Engineer: The target is a LOG family protein from Thermoprotei: MQIGIAAHSGEVSEELKERAKRFVDEVSSCKKVRLLLGGYWGLMKIVVDEALNKGLPVVLFLPIEREEVEIPEEVIKVYTGCEFRCRSVMLVRSSDILVSLGGGVGTQIELFMAYAMGKPVYSLYKTGLSTDNLKQAYPEYFDDRQIVKIKYFDDEIKMANAICNENIEKRRINFG

The starting design is a 64-residue minibinder: GREFSDEITSDMDFFDFVMAFVDDFFDMYFYNNGTPDNYDEKLLDKEFNKLFFEAHADWLAAQQ

Backbone model:
Amino acid sequence: MQIGIAAHSGEVSEELKERAKRFVDEVSSCKKVRLLLGGYWGLMKIVVDEALNKGLPVVLFLPIEREEVEIPEEVIKVYTGCEFRCRSVMLVRSSDILVSLGGGVGTQIELFMAYAMGKPVYSLYKTGLSTDNLKQAYPEYFDDRQIVKIKYFDDEIKMANAICNENIEKRRINFG
Amino acid sequence: GREFSDEITSDMDFFDFVMAFVDDFFDMYFYNNGTPDNYDEKLLDKEFNKLFFEAHADWLAAQQ
């Protein structure tokens, strides 16, 4: 299962860093999990470092603006040649599900893209970041077509368990 | 591309609305506030949320 991780590009609280690590640790037990992210900075770096520590495969979709960033050799790097937003389309399209660990504009755009593409959407709230506003504004859906129900969690462990149990088991039944 | 900065219309689907809004927002923001390498992320985030929720509400209302 390819889990797209949308995470804040700027500074985050120490508490949110620990919540992100707990999420990664929990999903590391799901088997056949690969993490897809957009970069190696901010909260994304915390996620990537923890994923590598747990032996999870990581793929980064890098925008043309940030090709100079030093990234661990183990990470698979996709140099998209695209600016940030076009890069995000490739990231989200390549994901089986999209998970937000909290963020601002870029994180919200990726959530909107995932919903529009019909990808399952999981969003952490009570993060102290602008994505927290989404639950109140859009409790279940972003539009009247109700493409997918947005799943909000204030508990990163419950979110990880929902991802592991709901998606992996259904896919295996369908394929085999 | 330039298609994402075109006029937002009521017949757009959600993806097209989002991409059109985002393109217009960043063109306007960087024209007024500086280059991508030297922008204020907190100010950008605050302005994005304010304008997006307003435009989204208008677009939703026009879907009826």

What does the site look like?

Analyst: Every structure here is computed, and each effect on binding is a model's judgement of the predicted interface, not a measurement. The target offers a hydrophobic helical surface made of Val105, Ile109, Phe112, Met113, Tyr115 and Ala116, beside a loop carrying Tyr138, Phe142, Asp143, Asp144 and Arg145.

The binder's first helix lays Phe14, Phe15, Val18, Met19, Val22 and Phe26 along that surface. Its second helix adds Phe48 and Phe52, makes hydrogen bonds through Asp45 and Asn49, and reaches the loop with Phe53, His56, Trp59 and Leu60.

Engineer: What happens with W59Y and L60M, near the end of the second helix?

Analyst: The variant ranks far better and becomes the parent sequence. Where Trp59 rests against the target's Asp143, Tyr59 hydrogen-bonds to it, and the flexible Met60 extends leucine's contact with Asp143 to Asp144. The pair may fit this loop better, though neither mutation can be credited alone. The gain comes even as binder Phe53 loses its packing against target Asn133 and Tyr138, and binder His56 its hydrogen bond to Tyr138.

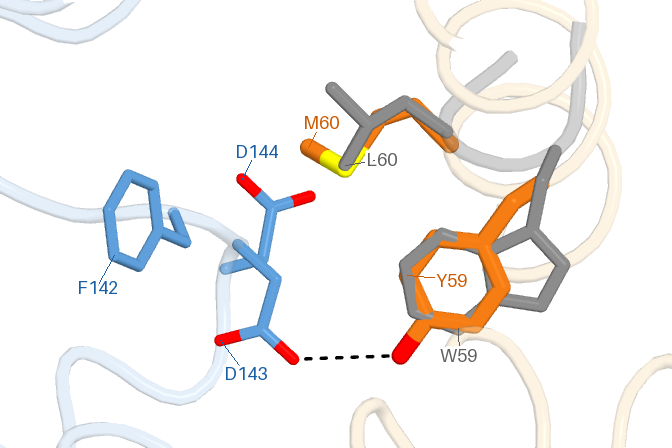
W59Y and L60M beside target Phe142, Asp143 and Asp144, with old side chains gray, new ones orange and target residues blue. Here and below, any dashes link polar atoms that lie close in one sampled model; the text counts only contacts that most of the models share.

Engineer: And F14I with F15L, in the first helix?

Analyst: They are predicted to be strongly deleterious. In the parent sequence, Phe14 nestles among target Phe112, Tyr115, Phe142 and Asp143, while Phe15 covers Ala116. The variant cannot be placed reliably on the target. Both replacements are hydrophobic, so ring size or shape probably matters at one or both positions.

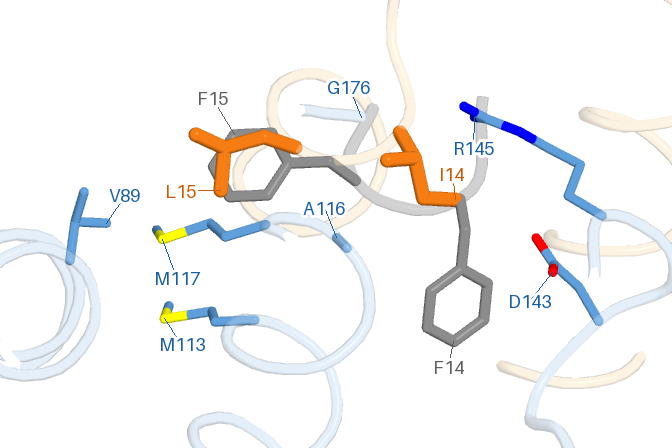
F14I and F15L, with target residues including Met113, Ala116, Met117 and Asp143.

Engineer: What about D23T and L44M, one in each helix?

Analyst: The pair is predicted to be neutral and is not kept. Thr23 gives up the salt bridge from Asp23 to the target's Arg85, suggesting that it is dispensable. Methionine at 44, like leucine, only grazes target Val105.

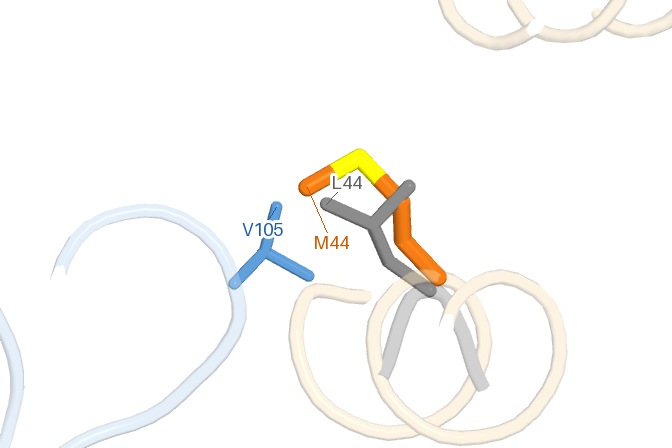
L44M next to target Val105.

Engineer: How do N49K and Y59H fare, both in the second helix?

Analyst: They rank far worse. The parent sequence hydrogen-bonds through Asn49 to target Gln108 and through Tyr59 to target Asp143, whereas the variant has no dependable binding arrangement. Lysine may be too long or histidine too short, but their effects cannot be separated.

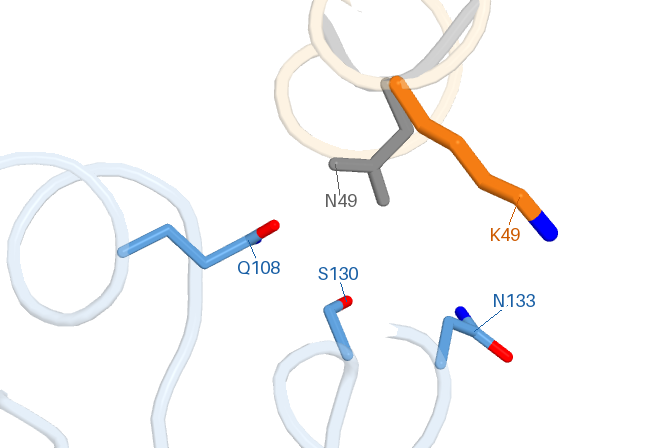
N49K with target Gln108, Ser130 and Asn133.

Engineer: What do F14M and D45F do?

Analyst: The modelled interface deteriorates sharply, leaving the binder's position uncertain. Methionine takes away the ring that Phe14 sets among the target's aromatic residues. Phenylalanine's side chain cannot reproduce the hydrogen bond from Asp45 to the backbone of target Val105, and it adds bulk. Either change could be responsible.

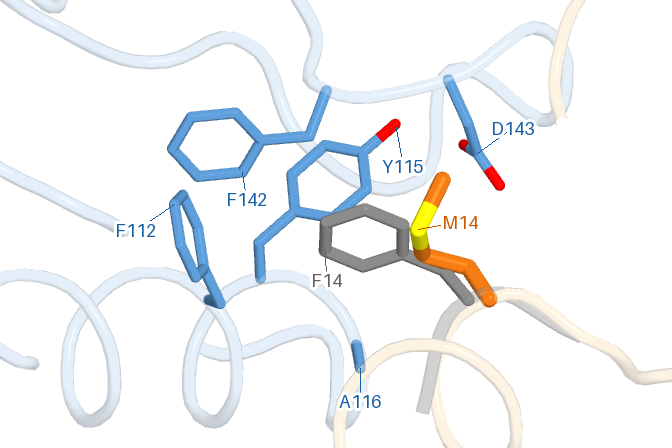
F14M, overlaid on the parent sequence's pose, among target Phe112, Tyr115 and Phe142.

Engineer: How about D6L, in a loop, with D24E in the first helix?

Analyst: This variant ranks better, and both mutations enter the parent sequence. Neither position has a stable contact with the target before or after. Binder Tyr59 now lies against target Asp143 as well as hydrogen-bonding to it, but contacts at the mutated positions do not explain the gain.

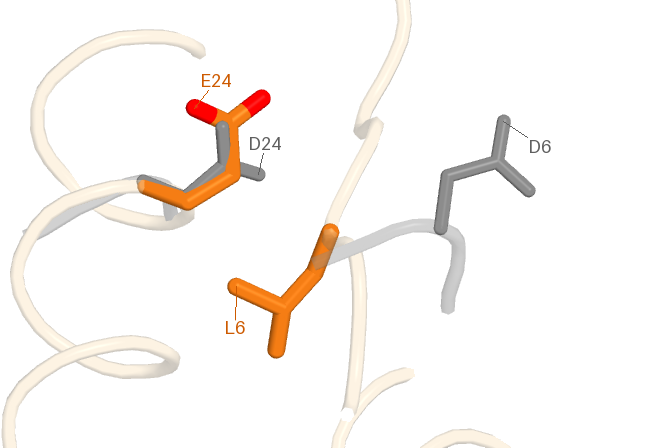
D6L and D24E, with the old binder overlaid on the new pose and no target residue close enough to draw.

Engineer: What comes of L44F and Y59F?

Analyst: The ranking is about the same, so the parent sequence stands. The larger Phe44 makes fuller contact with target Val105, and binder Phe26 picks up target Ile109. Phe59, lacking the hydroxyl, loses the hydrogen bond and only brushes target Asp143. The gains may offset the loss, or that bond may simply matter little.

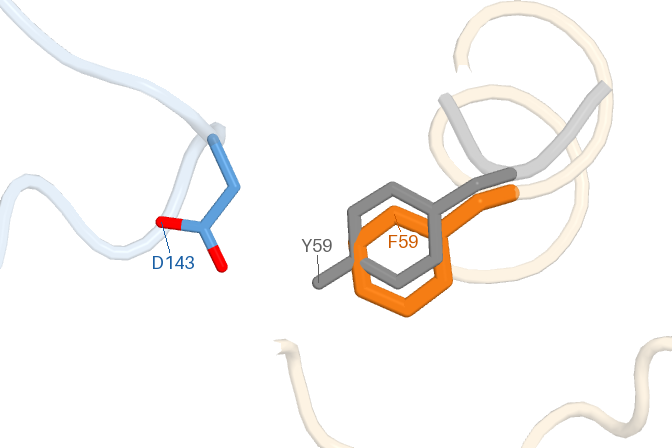
Y59F beside target Asp143.

Engineer: And Y29F in the first helix, with T35S in the connecting loop?

Analyst: The modelled interface improves, making this the parent sequence. One mutation removes a hydroxyl and the other a methyl group, at positions that engage the target in neither version. Binder Phe26 gains contact with target Ile109, so a subtle shift in packing is possible, but the cause is unclear.

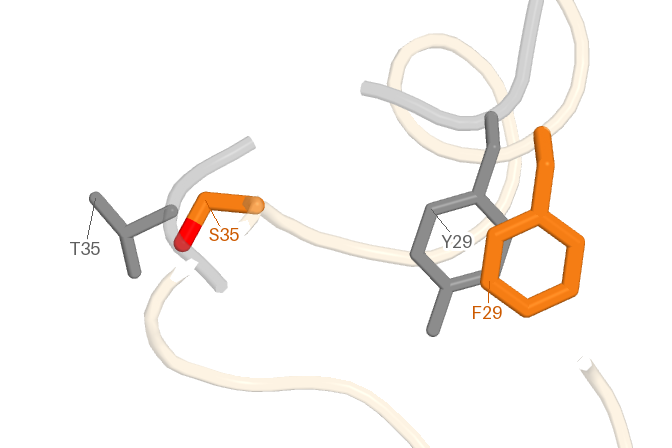
Y29F and T35S, with no target residue near enough to show.

Engineer: What is the effect of K50R and F53L, midway along the second helix?

Analyst: It is predicted to be neutral, and neither is retained. Position 50 stays positive and makes no lasting target contact. Phe53 only skims target Tyr138, and leucine skims both Ala137 and Tyr138, so there seems to be little packing to lose.

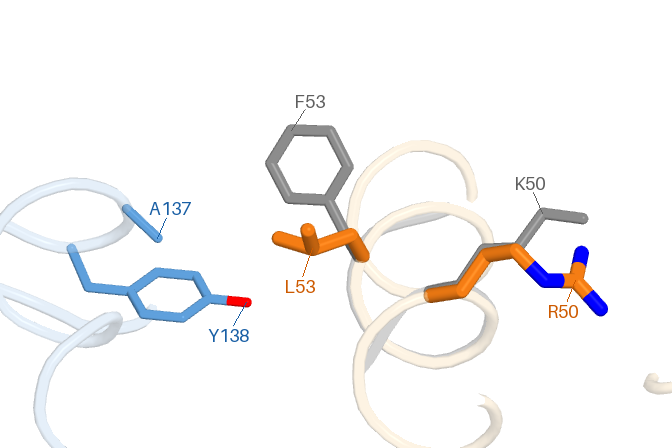
K50R and F53L, with target Ala137 and Tyr138.

Engineer: What about F14V with H56Y?

Analyst: These are expected to reduce affinity greatly. Phe14 in the parent sequence contacts target Phe112, Tyr115, Ala116, Phe142 and Asp143, a span that valine is probably too small to cover. Binder His56 leans on target Tyr138 and hydrogen-bonds to the backbone of Phe142, a geometry tyrosine may not match. With no trustworthy pose for the variant, both explanations remain inferences.

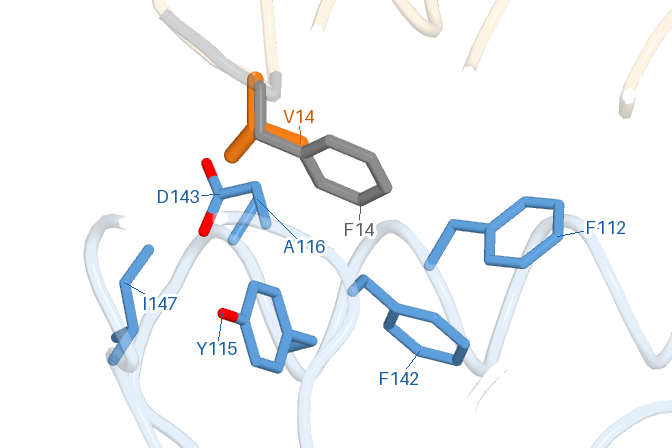
F14V, superimposed on the parent sequence's pose, with target residues including Phe112, Tyr115 and Phe142.

Engineer: How do D45N and Y59H compare with the parent sequence?

Analyst: They rank far worse. Asn45 keeps aspartate's hydrogen bond to target Ser130, adds one to the Val105 backbone and sits against both residues. His59, however, loses tyrosine's bond and packing with target Asp143. That loss is a plausible cause, although removing the charge at 45 could also hurt despite the added contacts.

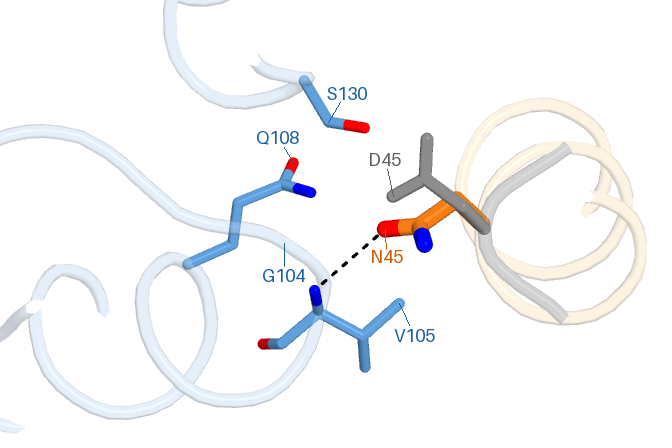
D45N among target Gly104, Val105, Gln108 and Ser130.

Engineer: And F53L with Q63R, near the binder's C-terminus?

Analyst: The modelled interface holds level, and the variant is set aside. Leu53 again makes only glancing contact. Arg63 reaches target Asp144 and Arg145 more fully than glutamine does, forming a salt bridge with the former while bringing its positive charge near the latter. Attraction and repulsion may cancel. Binder Phe14 also loses its contact with target Ala116.

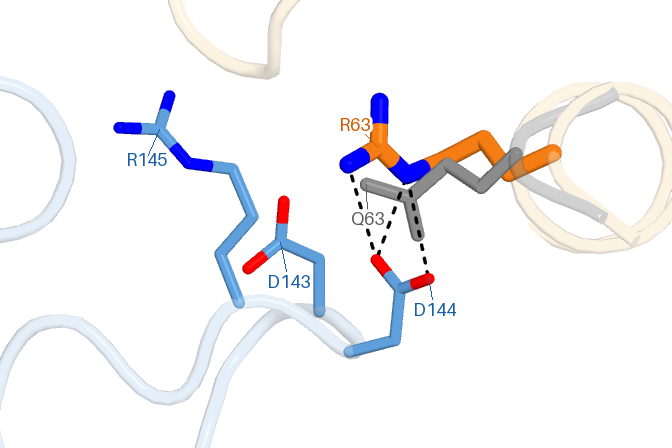
Q63R beside target Asp143, Asp144 and Arg145.

Engineer: What if F53L comes with S5E, in the N-terminal loop?

Analyst: Expected affinity is essentially unchanged, and the parent sequence stays. Neither serine nor glutamate at 5 holds on to the target, and Leu53 remains at the fringe of target Ala137 and Tyr138. Position 53 appears not to need its ring.

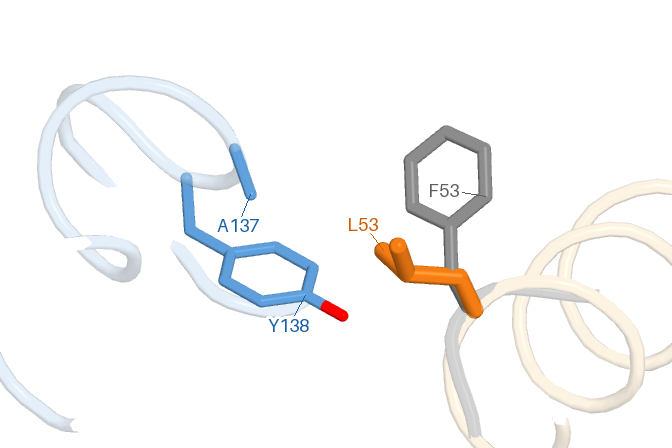
F53L near target Ala137 and Tyr138.

Engineer: How does the second helix take D45P and F48D?

Analyst: The combination is predicted to be severely deleterious, with no credible placement of the binder. Proline removes the hydrogen bond from Asp45 to target Ser130 and tends to disrupt helices. Phe48 covers target Val105, Ile109 and Phe112, so aspartate would put a charge against a hydrophobic patch. Either could be enough.

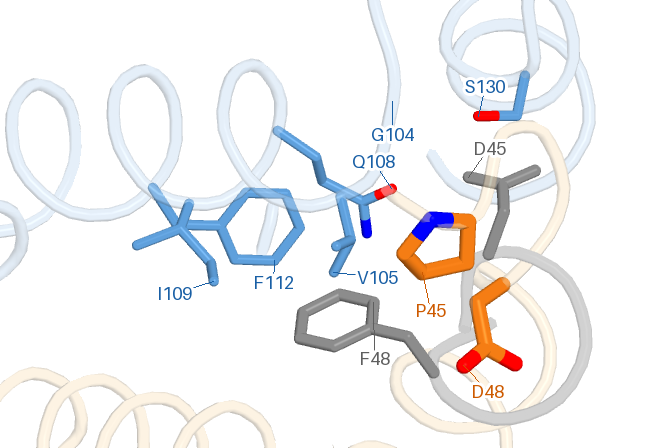
D45P and F48D, with target residues including Val105, Ile109, Phe112 and Ser130.

Engineer: What about F48R and Y59K?

Analyst: This variant ranks far worse, and its new contacts cannot be assigned with confidence. Arginine probably suits the hydrophobic patch under Phe48 poorly. Lysine could in principle pair with target Asp143 in place of Tyr59, but any such attraction fails to rescue the variant.

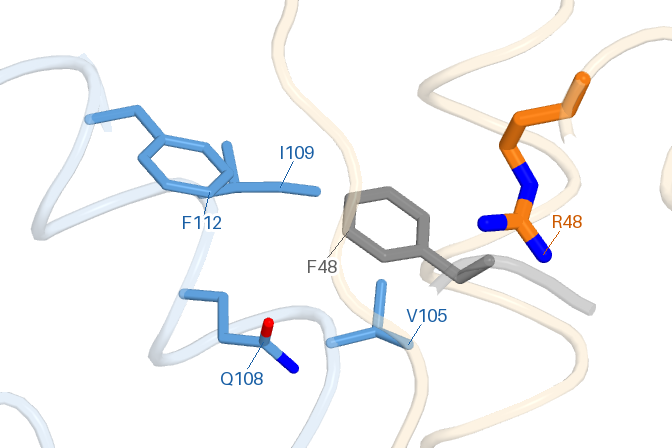
F48R, laid over the parent sequence's pose, with target Val105, Gln108, Ile109 and Phe112.

Engineer: What happens with M60H and Q63K?

Analyst: The modelled interface deteriorates greatly. Met60 lies against target Asp143 and Asp144, while histidine keeps only Asp144, adding a hydrogen bond to it. Lys63 loses glutamine's faint contact with the loop, and binder Tyr59 no longer rests against Asp143. Looser packing around Asp143 may outweigh the new bond, though neither mutation is isolated.

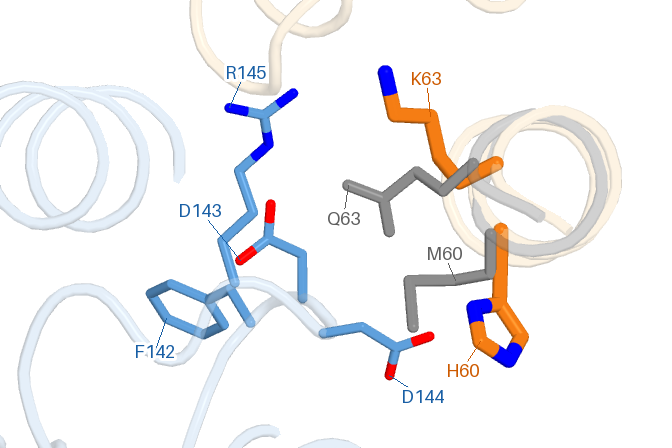
M60H and Q63K alongside target Phe142, Asp143, Asp144 and Arg145.

Engineer: And F48Y with F53L?

Analyst: A large reduction in affinity is expected. Tyr48 keeps target Val105 and Ile109 but loses Phe112, and binder Phe14 loses target Ala116. Leu53 makes its usual light contacts. Since F53L appears in three neutral variants, F48Y is the likely cause, perhaps because its hydroxyl is hard to accommodate against this nonpolar surface.

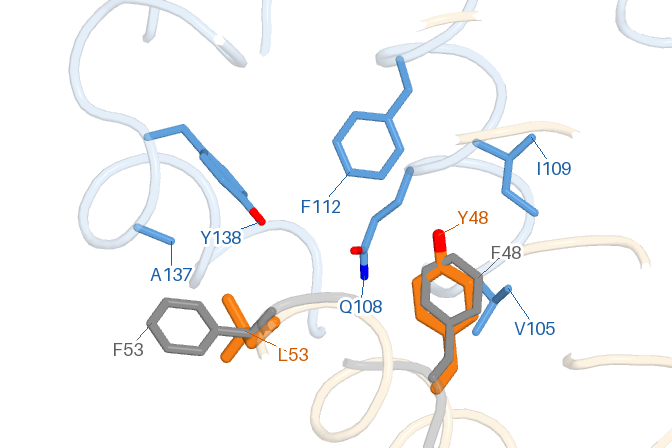
F48Y and F53L, with target residues including Val105, Ile109, Phe112 and Tyr138.

Engineer: Which design ranks best overall?

Analyst: The one carrying W59Y, L60M, D6L, D24E, Y29F and T35S. It ranks far better than the start, with a confidently predicted interface: GREFSLEITSDMDFFDFVMAFVDEFFDMFFYNNGSPDNYDEKLLDKEFNKLFFEAHADYMAAQQ

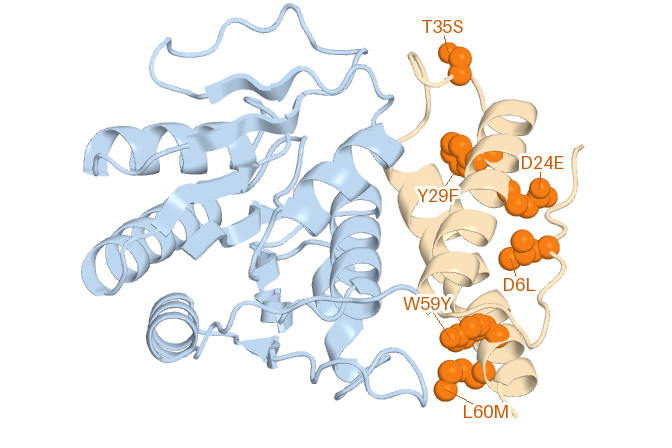
The whole complex, with the target pale blue, the binder pale orange and side chains that differ from the start as orange spheres.

Engineer: So what does this target want from a binder?

Analyst: The predictions favor a hydrophobic core, with binder Phe48 over target Val105, Ile109 and Phe112, and binder Phe14 among target Phe112, Tyr115 and Phe142. The case is clearest for Phe48, where even tyrosine appears costly. Every variant replacing Phe14 also ranks far worse, though each carries a second mutation. Binder Phe15, Val18, Met19, Val22, Phe26, Leu44 and Phe52 complete this face.

Around it, the favored design hydrogen-bonds through Asp45, Asn49 and His56 to the target's Ser130, Gln108 and Phe142 backbone, respectively. At the target's Asp143 and Asp144, the predictions favor Tyr59 with Met60, and tolerate Phe59 alongside L44F. Binder positions 5, 23, 44, 50 and 53 accept the replacements tried, and mutations away from the interface can help for reasons the contacts leave open.

The changes to avoid, judging from paired mutations, are charged or polar groups at 48, aliphatic side chains at 14, replacing Asp45, and histidine or lysine at 59. Adding positive charge near the target's acidic loop brings no predicted gain in these variants.